# Editing a nanobody against a winged helix-turn-helix domain

A tryptophan, with its broad, flat ring, stood out on a helical face of the target, a winged helix-turn-helix domain-containing protein. Leucines, a glutamine and positively charged side chains shared the site with it. The binder was a nanobody, a single antibody domain with three variable loops (CDR1 to CDR3) on a framework. Nothing here was measured: every structure and outcome is a prediction.

Target: MHALARRDDPITSHQAAEEVEASGRAASQRQICLLEVWKNPGQTAAEIAAATGLERHVPSRRLPELRKARLVKSGPVRRCTVTGNPSMTWLPMRSEEVSA

Starting nanobody: QVQLVESGGGLVQAGGSLRLSCAASGRIFSNDYMGWFRQAPGKEREFVAVVKWSSGSTDYAHSVKGRFTISRDNAKNTVYLQMNSLKPEDTAVYYCAVLNLSGSGILGAYWGQGTQVTVSS

A model of the two together, with the target as the first chain:
């Protein structure tokens, strides 16, 4: 497939491949965050990053997207064990909100 | 849009096995996940297992790892949950889900109507 891509506009072919790779990375990051919230509710974004090995700011980008999709919700603010600062916690979206 | 039809639920004695199936109609994107969640009476819905549609990579809730195996058949748009060594605690309605986590289409979940699994002692 690389040989066929070399016959086309290289920028367009590389942009398409980069978009597929970025979409796959974001999907993996969302899956990691989502399942960590289900498995260990009530963590901050920084705590989730520490627990999962994601880069420190990745969960703070992914979790709001998951909240918009109604897969997680925000929980009480508390002091984060990683940063020492007050931070939002994250909770799974439970059964009462799934069917609506 | 994706529609999901679960089958394979039923009554089984503790220690037994069941195999759930979930057939999807409609588009499942390569970076989507399919999986299973469950809800016992009086409890909240919980994660059971998930498989990435393209790669077949899997993840499991700790409570089922080693006993349950998720698999998929891309050609049939179907996921399976093989449930072995069943315990009364596994009694629940099992819901199939497609999770669009890639941003191809609308992020979110599509849910089946559920299939009852009852494990008697």
């Amino acid at each position: 497939m690389h040989a066929l891509a070399r016959r086309d506009d290289p920028i367009t072919s590389h942009q398409a491949a980069e978009e597929v790779e970025a979409s796959g990375r974001a999907a993996s990051q969302r899956q990691i965050c989502l399942l960590e919230v289900w498995k260990n509710p009530g963590q901050t974004a920084a705590e989730i990053a520490a627990a999962t090995g994601l880069e420190r700011h990745v969960p703070s980008r992914r979790l709001p997207e998951l909240r918009k999709a109604r897969l997680v919700k925000s929980g009480p603010v508390r002091r984060c064990t990683v940063t020492g600062n007050p931070s939002m916690t994250w909770l799974p979206m439970r059964s009462e909100e799934v069917s609506a | 849009q994706v529609q999901l039809v679960e089958s394979g639920g039923g009554l089984v004695q503790a220690g037994g096995s069941l195999r759930l199936s979930c057939a999807a109609s409609g588009r499942i994107f390569s970076n989507d996940y399919m999986g299973w969640f469950r809800q016992a009476p009086g409890k909240e819905r919980e994660f059971v297992a998930v498989v990435k549609w393209s790669s077949g990579s899997t993840d499991y809730a700790h409570s089922v790892k080693g006993r349950f195996t998720i698999s998929r058949d891309n050609a049939k748009n179907t996921v399976y949950l093989q449930m072995n060594s069943l315990k009364p605690e596994d009694t629940a309605v099992y819901y199939c889900a497609v999770l669009n986590l890639s941003g191809s289409g609308i992020l979110g979940a599509y849910w089946g109507q559920g299939t009852q699994v009852t494990v008697s002692s």

Residues are numbered sequentially along each chain, not by an antibody scheme. At the start, the binder's framework residue F37 lay against the target's tryptophan, W38, while its F47 met the target's L35, W38 and K39. The binder's E44 and D59 formed salt bridges with the target's R94 and K39, respectively. Its CDR3 lay along the target's R30, Q31 and L34.

Each step edited the parent, meaning the best design up to that point.

## Step 1: G103K

Judged against the parent, G103K conferred diminished predicted binding. The CDR3 glycine had only grazed the target's R30, and the lysine merely brushed G24, A27 and Q31 in a shifted pose. The binder's I106 gained contact with the target's L34 and L71, but its L101 left L34 and its E44 no longer rested against R94. The lysine apparently offered too little to repay the rearrangement.

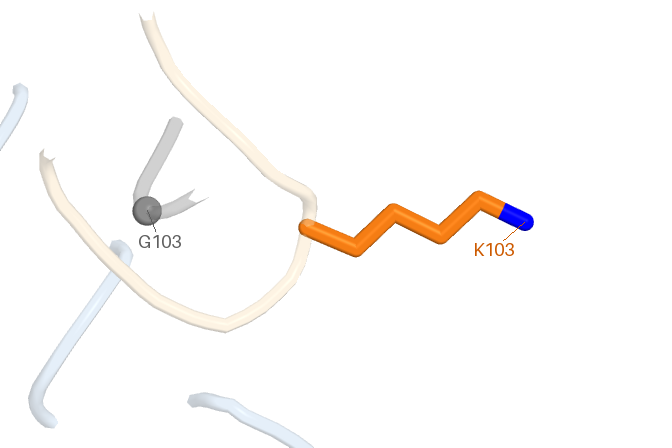
G103K, with the old binder laid onto the new pose and no target residue near enough to draw; close-ups show old side chains in gray, new ones in orange and target residues in blue. Dashes in these pictures mark polar contacts in a single prediction; a bond that most other predictions lack is treated as absent in the text.

## Step 2: D59G

The D59G variant was predicted to be a worse binder than the parent. In CDR2, the aspartate had touched the target's L35 and paired with the positive charge of K39. Glycine, having no side chain, did neither, and the binder's F47 also lost K39. A new contact between the binder's L107 and the target's E65 evidently did not replace the salt bridge.

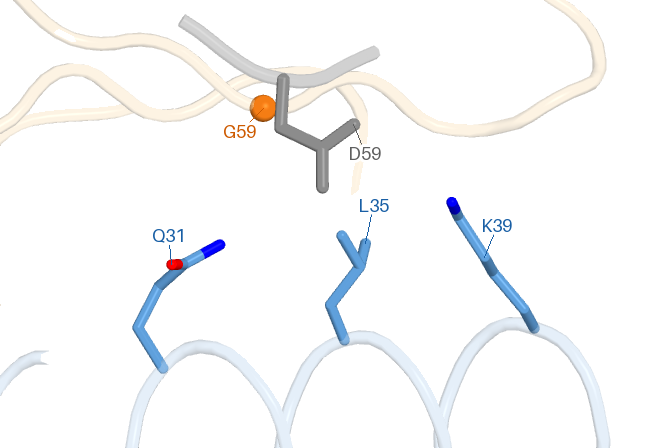
D59G beside the target's Q31, L35 and K39.

## Step 3: L101D and S102N

With L101D and S102N, the binder was expected to hold the target far less firmly. Both original CDR3 residues had made backbone hydrogen bonds to the target's R30, and the leucine had also lain against R30, Q31 and L34. The variant could not be placed reliably. Putting a charge where a nonpolar side chain had sat may have been costly, but the edits cannot be separated.

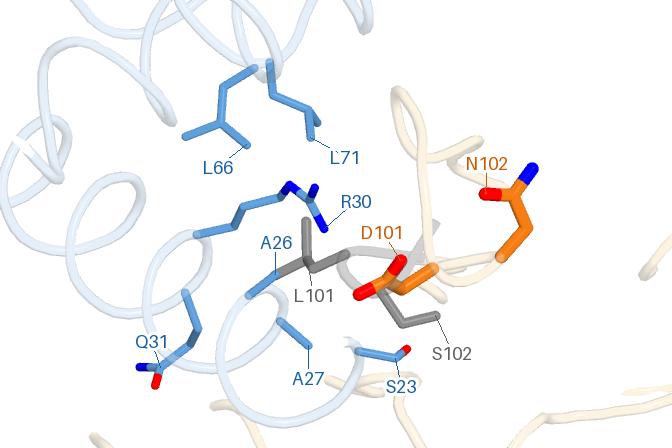
L101D and S102N laid onto the parent's pose, near target residues including A27, R30 and Q31.

## Step 4: G103W

The G103W variant was computed to bind less tightly than the parent. Glycine's faint contact with the target's R30 gave way to equally faint ones with S23 and A27, and the pose moved. Since both lysine and tryptophan fared poorly, this loop may depend on glycine's small size or backbone freedom.

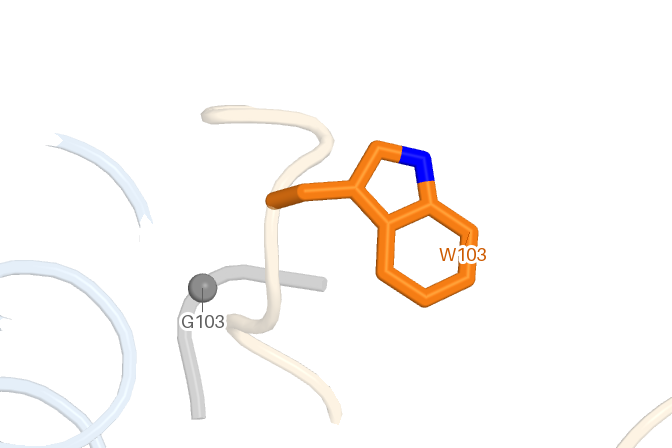
G103W, with the old binder laid onto the new pose and no target residue within drawing range.

## Step 5: Y33A and D59Y

Introduced into the parent, Y33A and D59Y produced a large loss in predicted binding. One edit removed the CDR1 ring that had rested on the target's Q31, and the other removed the charge that had paired with K39. No trustworthy pose emerged, so there were no new contacts to examine, and either edit or both could have been responsible.

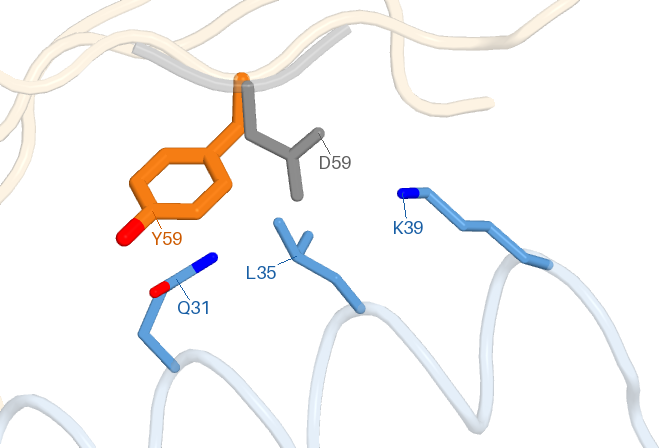
D59Y laid onto the parent's pose, with the target's Q31, L35 and K39.

## Step 6: I106Q

Compared with the parent, I106Q conferred essentially no change in predicted binding. Neither side chain kept steady contact with the target, which probably explains why this CDR3 position tolerated a polar replacement. The binder's Y33 gained a hydrogen bond to the target's Q31, to no evident benefit. The starting design remained the parent.

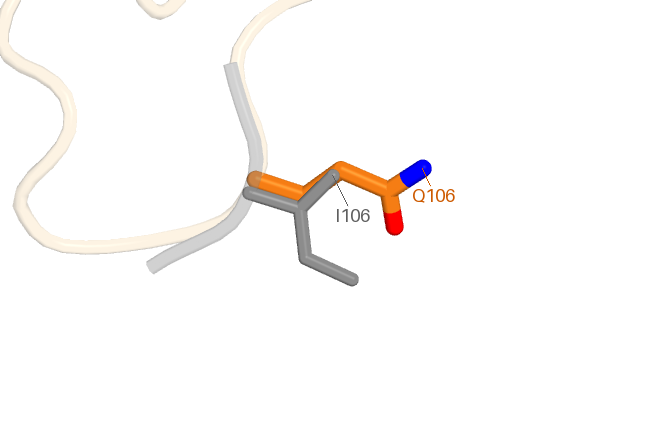
I106Q, with no target residue close enough to appear.

## Step 7: Y33R and A109M

The variant carrying Y33R and A109M was a better binder than the parent in the prediction, and both edits were carried forward. Where tyrosine had lain against the target's Q31, arginine added a hydrogen bond to it and reached L35. In CDR3, alanine had scarcely reached the target's L71, whereas methionine settled against L34, W38 and L71.

As the pose shifted, the binder's L99, L107 and W111 gained contact with the target's L35, L71 and W38, respectively. A flexible, nonpolar methionine suits such a hydrophobic patch, though this step alone could not assign credit.

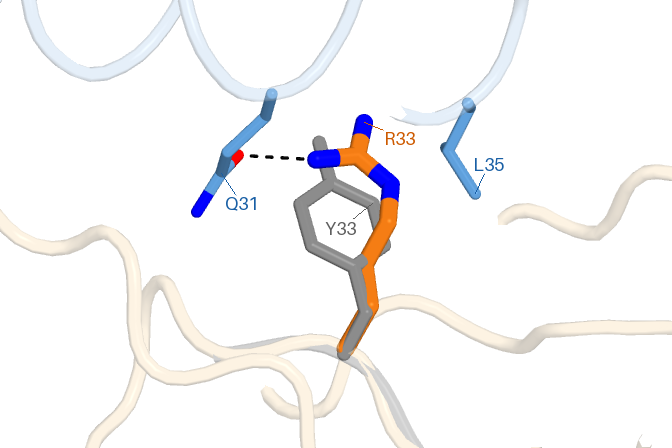
Y33R beside the target's Q31 and L35, with the old binder laid onto the new pose.

## Step 8: D59M and G103E

With D59M and G103E, the modelled binder held the target less firmly than the new parent did. Methionine touched the target's L35 but gave up the salt bridge to K39. Glutamate, replacing a glycine that had skimmed the target's A27, formed a salt bridge to R30 in an altered pose. That new charge pair seemingly could not offset changes at two positions already shown to be sensitive.

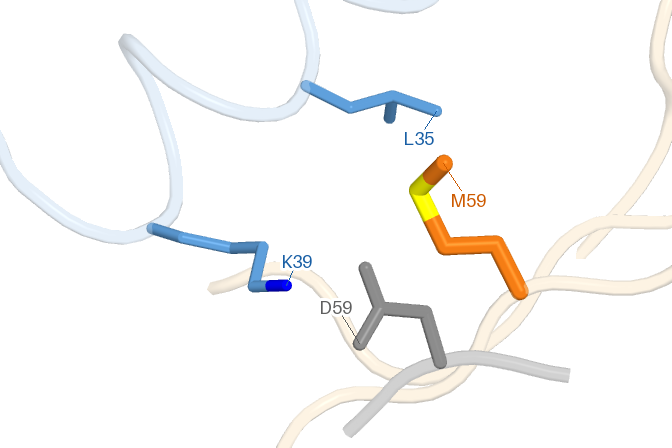
D59M with the target's L35 and K39.

## Step 9: V50K and G108A

The variant with V50K and G108A was expected to bind about as well as the parent, and was not kept. In CDR2, lysine preserved valine's contact with the target's L35, plausibly through its hydrocarbon stem. Alanine lost glycine's marginal touch on the target's L71. The pose shifted, with the binder's L107 trading the target's A69 for Q31 and its M109 leaving L71.

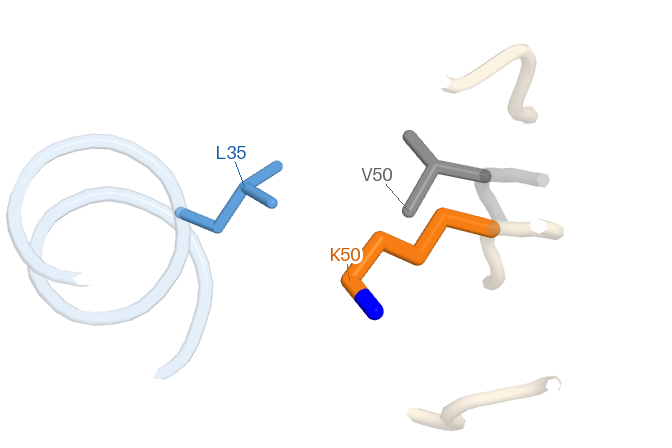
V50K next to the target's L35.

## Step 10: D59W and L101T

Together, D59W and L101T produced a loss in computed binding. Leucine had lain against the target's Q31. Threonine kept that contact, reached R30, and made hydrogen bonds involving A27, R30 and Q31. Tryptophan, however, found no lasting partner in place of the target's K39, and the binder's R33 lost its hydrogen bond to Q31. New hydrogen bonds must compete with water, and these may have been worth less than the lost salt bridge.

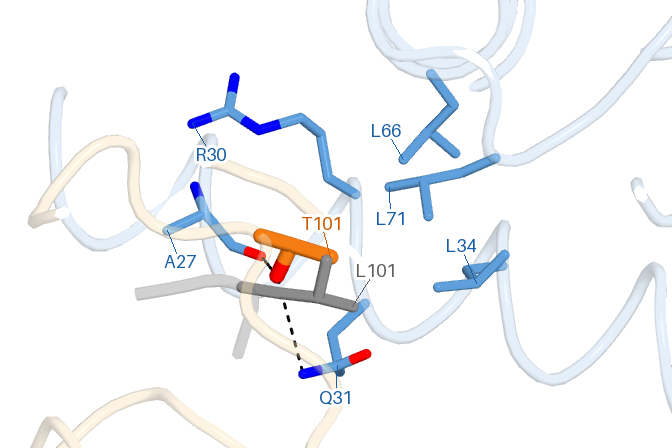
L101T among target residues including A27, R30, Q31 and L34.

## Step 11: D59Y and L107N

Relative to the parent, D59Y and L107N conferred weaker predicted binding. Tyrosine lay against the target's L35 instead of pairing with K39. The binder's F47 also left that lysine, although its H62 gained contact there. The CDR3 leucine had covered the target's A69 and L71, while the polar asparagine engaged nothing consistently. Either loss could explain the result.

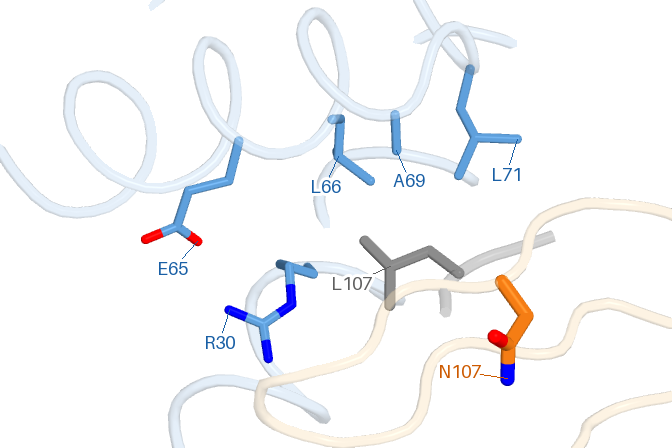
L107N near the target's R30, E65, L66, A69 and L71.

## Step 12: M109Y

The M109Y variant was modelled as about as good a binder as the parent, so methionine stayed. Tyrosine met the same target residues, L34, W38 and L71, and added hydrogen bonds to W38 and the backbone of L71. The pose moved, and the binder's L99 came off the target's L35. Covering this patch seemed to matter more than the particular side chain doing it.

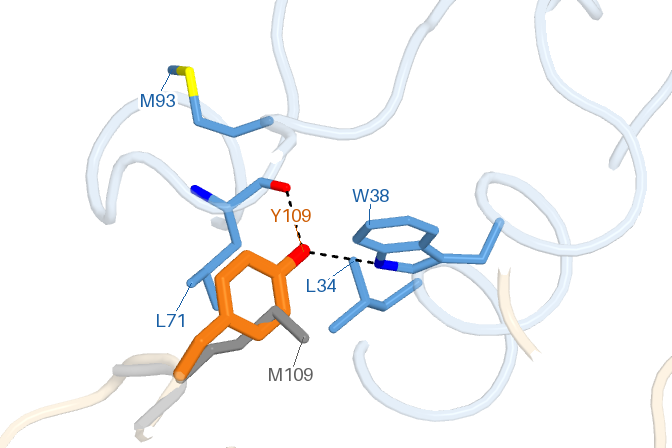
M109Y with the target's L34, W38, L71 and M93, the old binder laid onto the new pose.

## Step 13: V50Y

With V50Y, the binder was predicted to hold the target less firmly. Valine and tyrosine both touched the target's L35, so the contacts do not explain the loss. Since the flexible lysine had been tolerated alongside G108A, a rigid ring may simply have fitted less well.

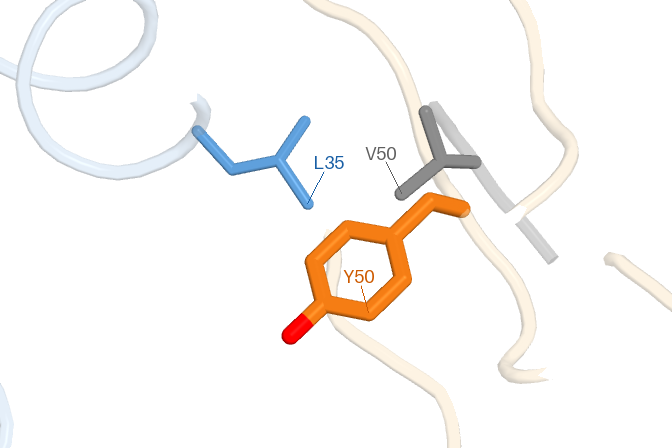
V50Y next to the target's L35.

## Step 14: L99N

The L99N variant was expected to bind less tightly than the parent. This CDR3 leucine had rested on the target's L35, and the asparagine made only a backbone hydrogen bond with Q31. The binder's L107 and M109 also lost the target's A69 and L71, respectively. This suggests that L99 both supplied hydrophobic contact and helped position the loop.

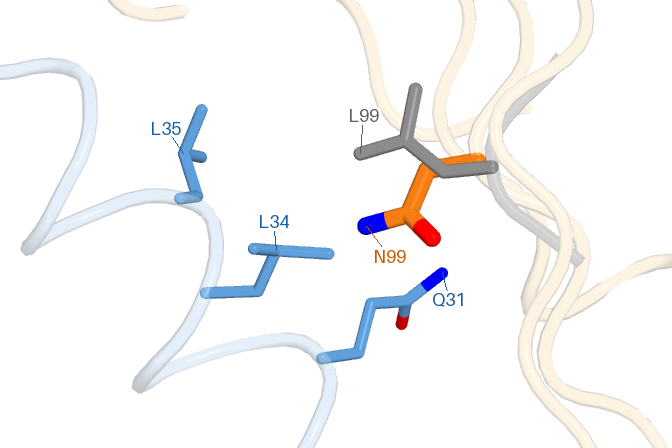
L99N with the target's Q31, L34 and L35.

## Step 15: N31S and D32Q

Introduced into CDR1, N31S and D32Q produced no net change in predicted binding and were not retained. Serine kept asparagine's backbone hydrogen bond to the target's Q31, as is reasonable for a bond made through the main chain. Glutamine lost only aspartate's glancing contact with that residue. The binder's L107 slipped off the target's L71 without apparent cost.

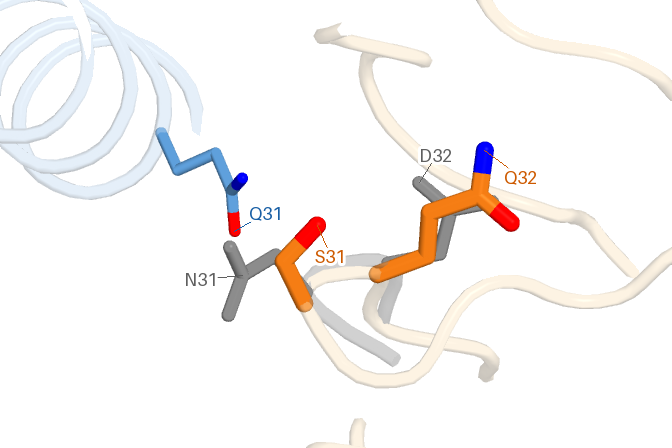
N31S and D32Q beside the target's Q31.

## Step 16: R33Y

Judged against the parent, R33Y conferred improved predicted binding, and it was carried forward. Tyrosine kept contact with the target's Q31 and L35 but lacked arginine's hydrogen bond. In the shifted pose, the binder's L107 left the target's A69 and its M109 left L71. These contacts do not explain the gain, though a neutral ring may suit a positively charged face better than arginine does.

This reversal left A109M as the only difference from the start, so the gain in step 7 could now be credited to the methionine.

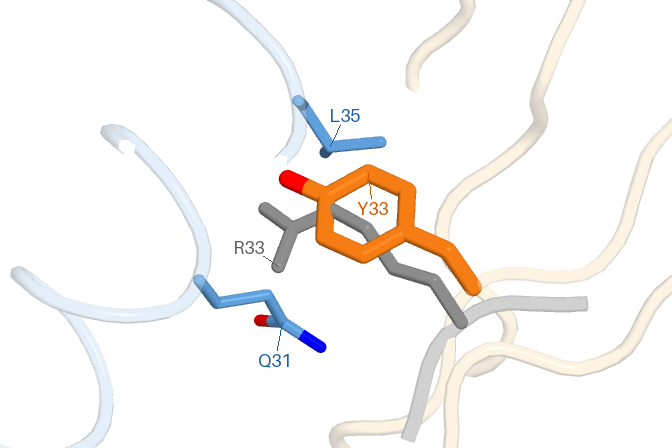
R33Y with the target's Q31 and L35.

## Step 17: G105Y and L107I

The variant with G105Y and L107I was predicted to be a far worse binder than the parent. Glycine had brushed the target's A27 and R30, and leucine had lain against R30 and L71. Neither replacement held a contact. The pose changed, with the binder's N31 and L99 losing the target's Q31 and its L101 losing A27. Replacing a glycine, moving the leucine's branch point nearer the backbone, or both may have reshaped CDR3.

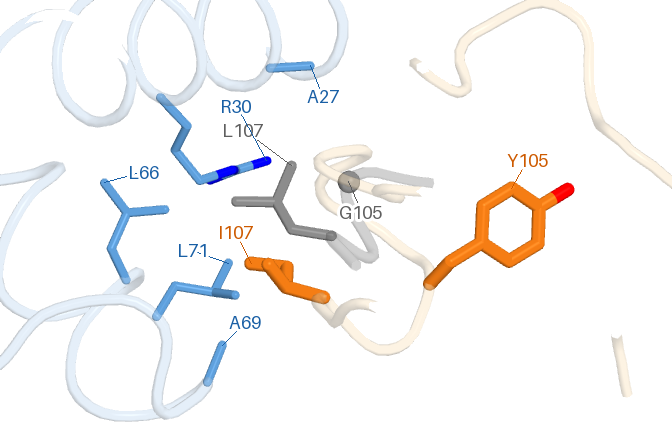
G105Y and L107I near the target's A27, R30, L66, A69 and L71.

## Step 18: G108M

With G108M, the modelled binder held the target more firmly, and the edit was kept. Neither glycine nor methionine made steady contact with the target, leaving the gain unexplained by contacts. Methionine might have steadied CDR3, although alanine here, paired with V50K, had brought no benefit.

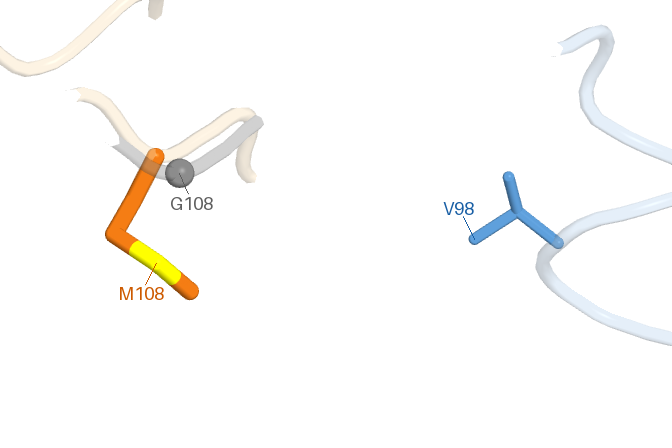
G108M with the target's V98.

## The resulting design

The best design came from step 18 and differed from the start only by G108M and A109M. It was predicted to bind far better than the starting nanobody, with a confidently modelled interface.

Final nanobody: QVQLVESGGGLVQAGGSLRLSCAASGRIFSNDYMGWFRQAPGKEREFVAVVKWSSGSTDYAHSVKGRFTISRDNAKNTVYLQMNSLKPEDTAVYYCAVLNLSGSGILMMYWGQGTQVTVSS

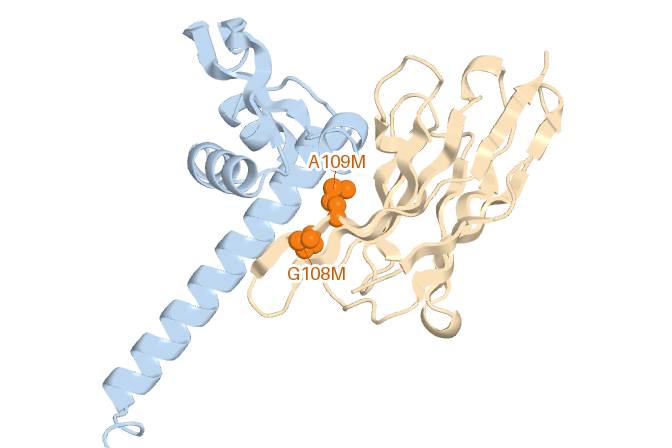
The final complex, with the target in pale blue, the binder in pale orange and the side chains that differ from the start as orange spheres.

## What this target wants from a binder

The predictions favor hydrophobic cover for the target's L34, L35 and W38. Binder position 109 did best with a large side chain, methionine or tyrosine, which joined the aromatic F37, F47 and W111 around the target's W38. The binder's L99, L101 and L107 followed the helix around the target's Q31, and every variant replacing one of them fared worse, although only L99 was changed alone. Tyrosine was preferred to arginine at binder position 33, and methionine to glycine at 108.

They also favor acidic partners for the target's K39 and R94. Every variant lacking the binder's D59 lost predicted binding, while its E44 stayed paired with R94 but was never tested.

The predictions argue against replacing the binder's G103, placing tyrosine at its position 50, or combining G105Y with L107I. Extra hydrogen bonds or a new salt bridge did not by themselves signal improvement. The favored design preserved the existing salt bridges and added nonpolar contact beside the target's tryptophan.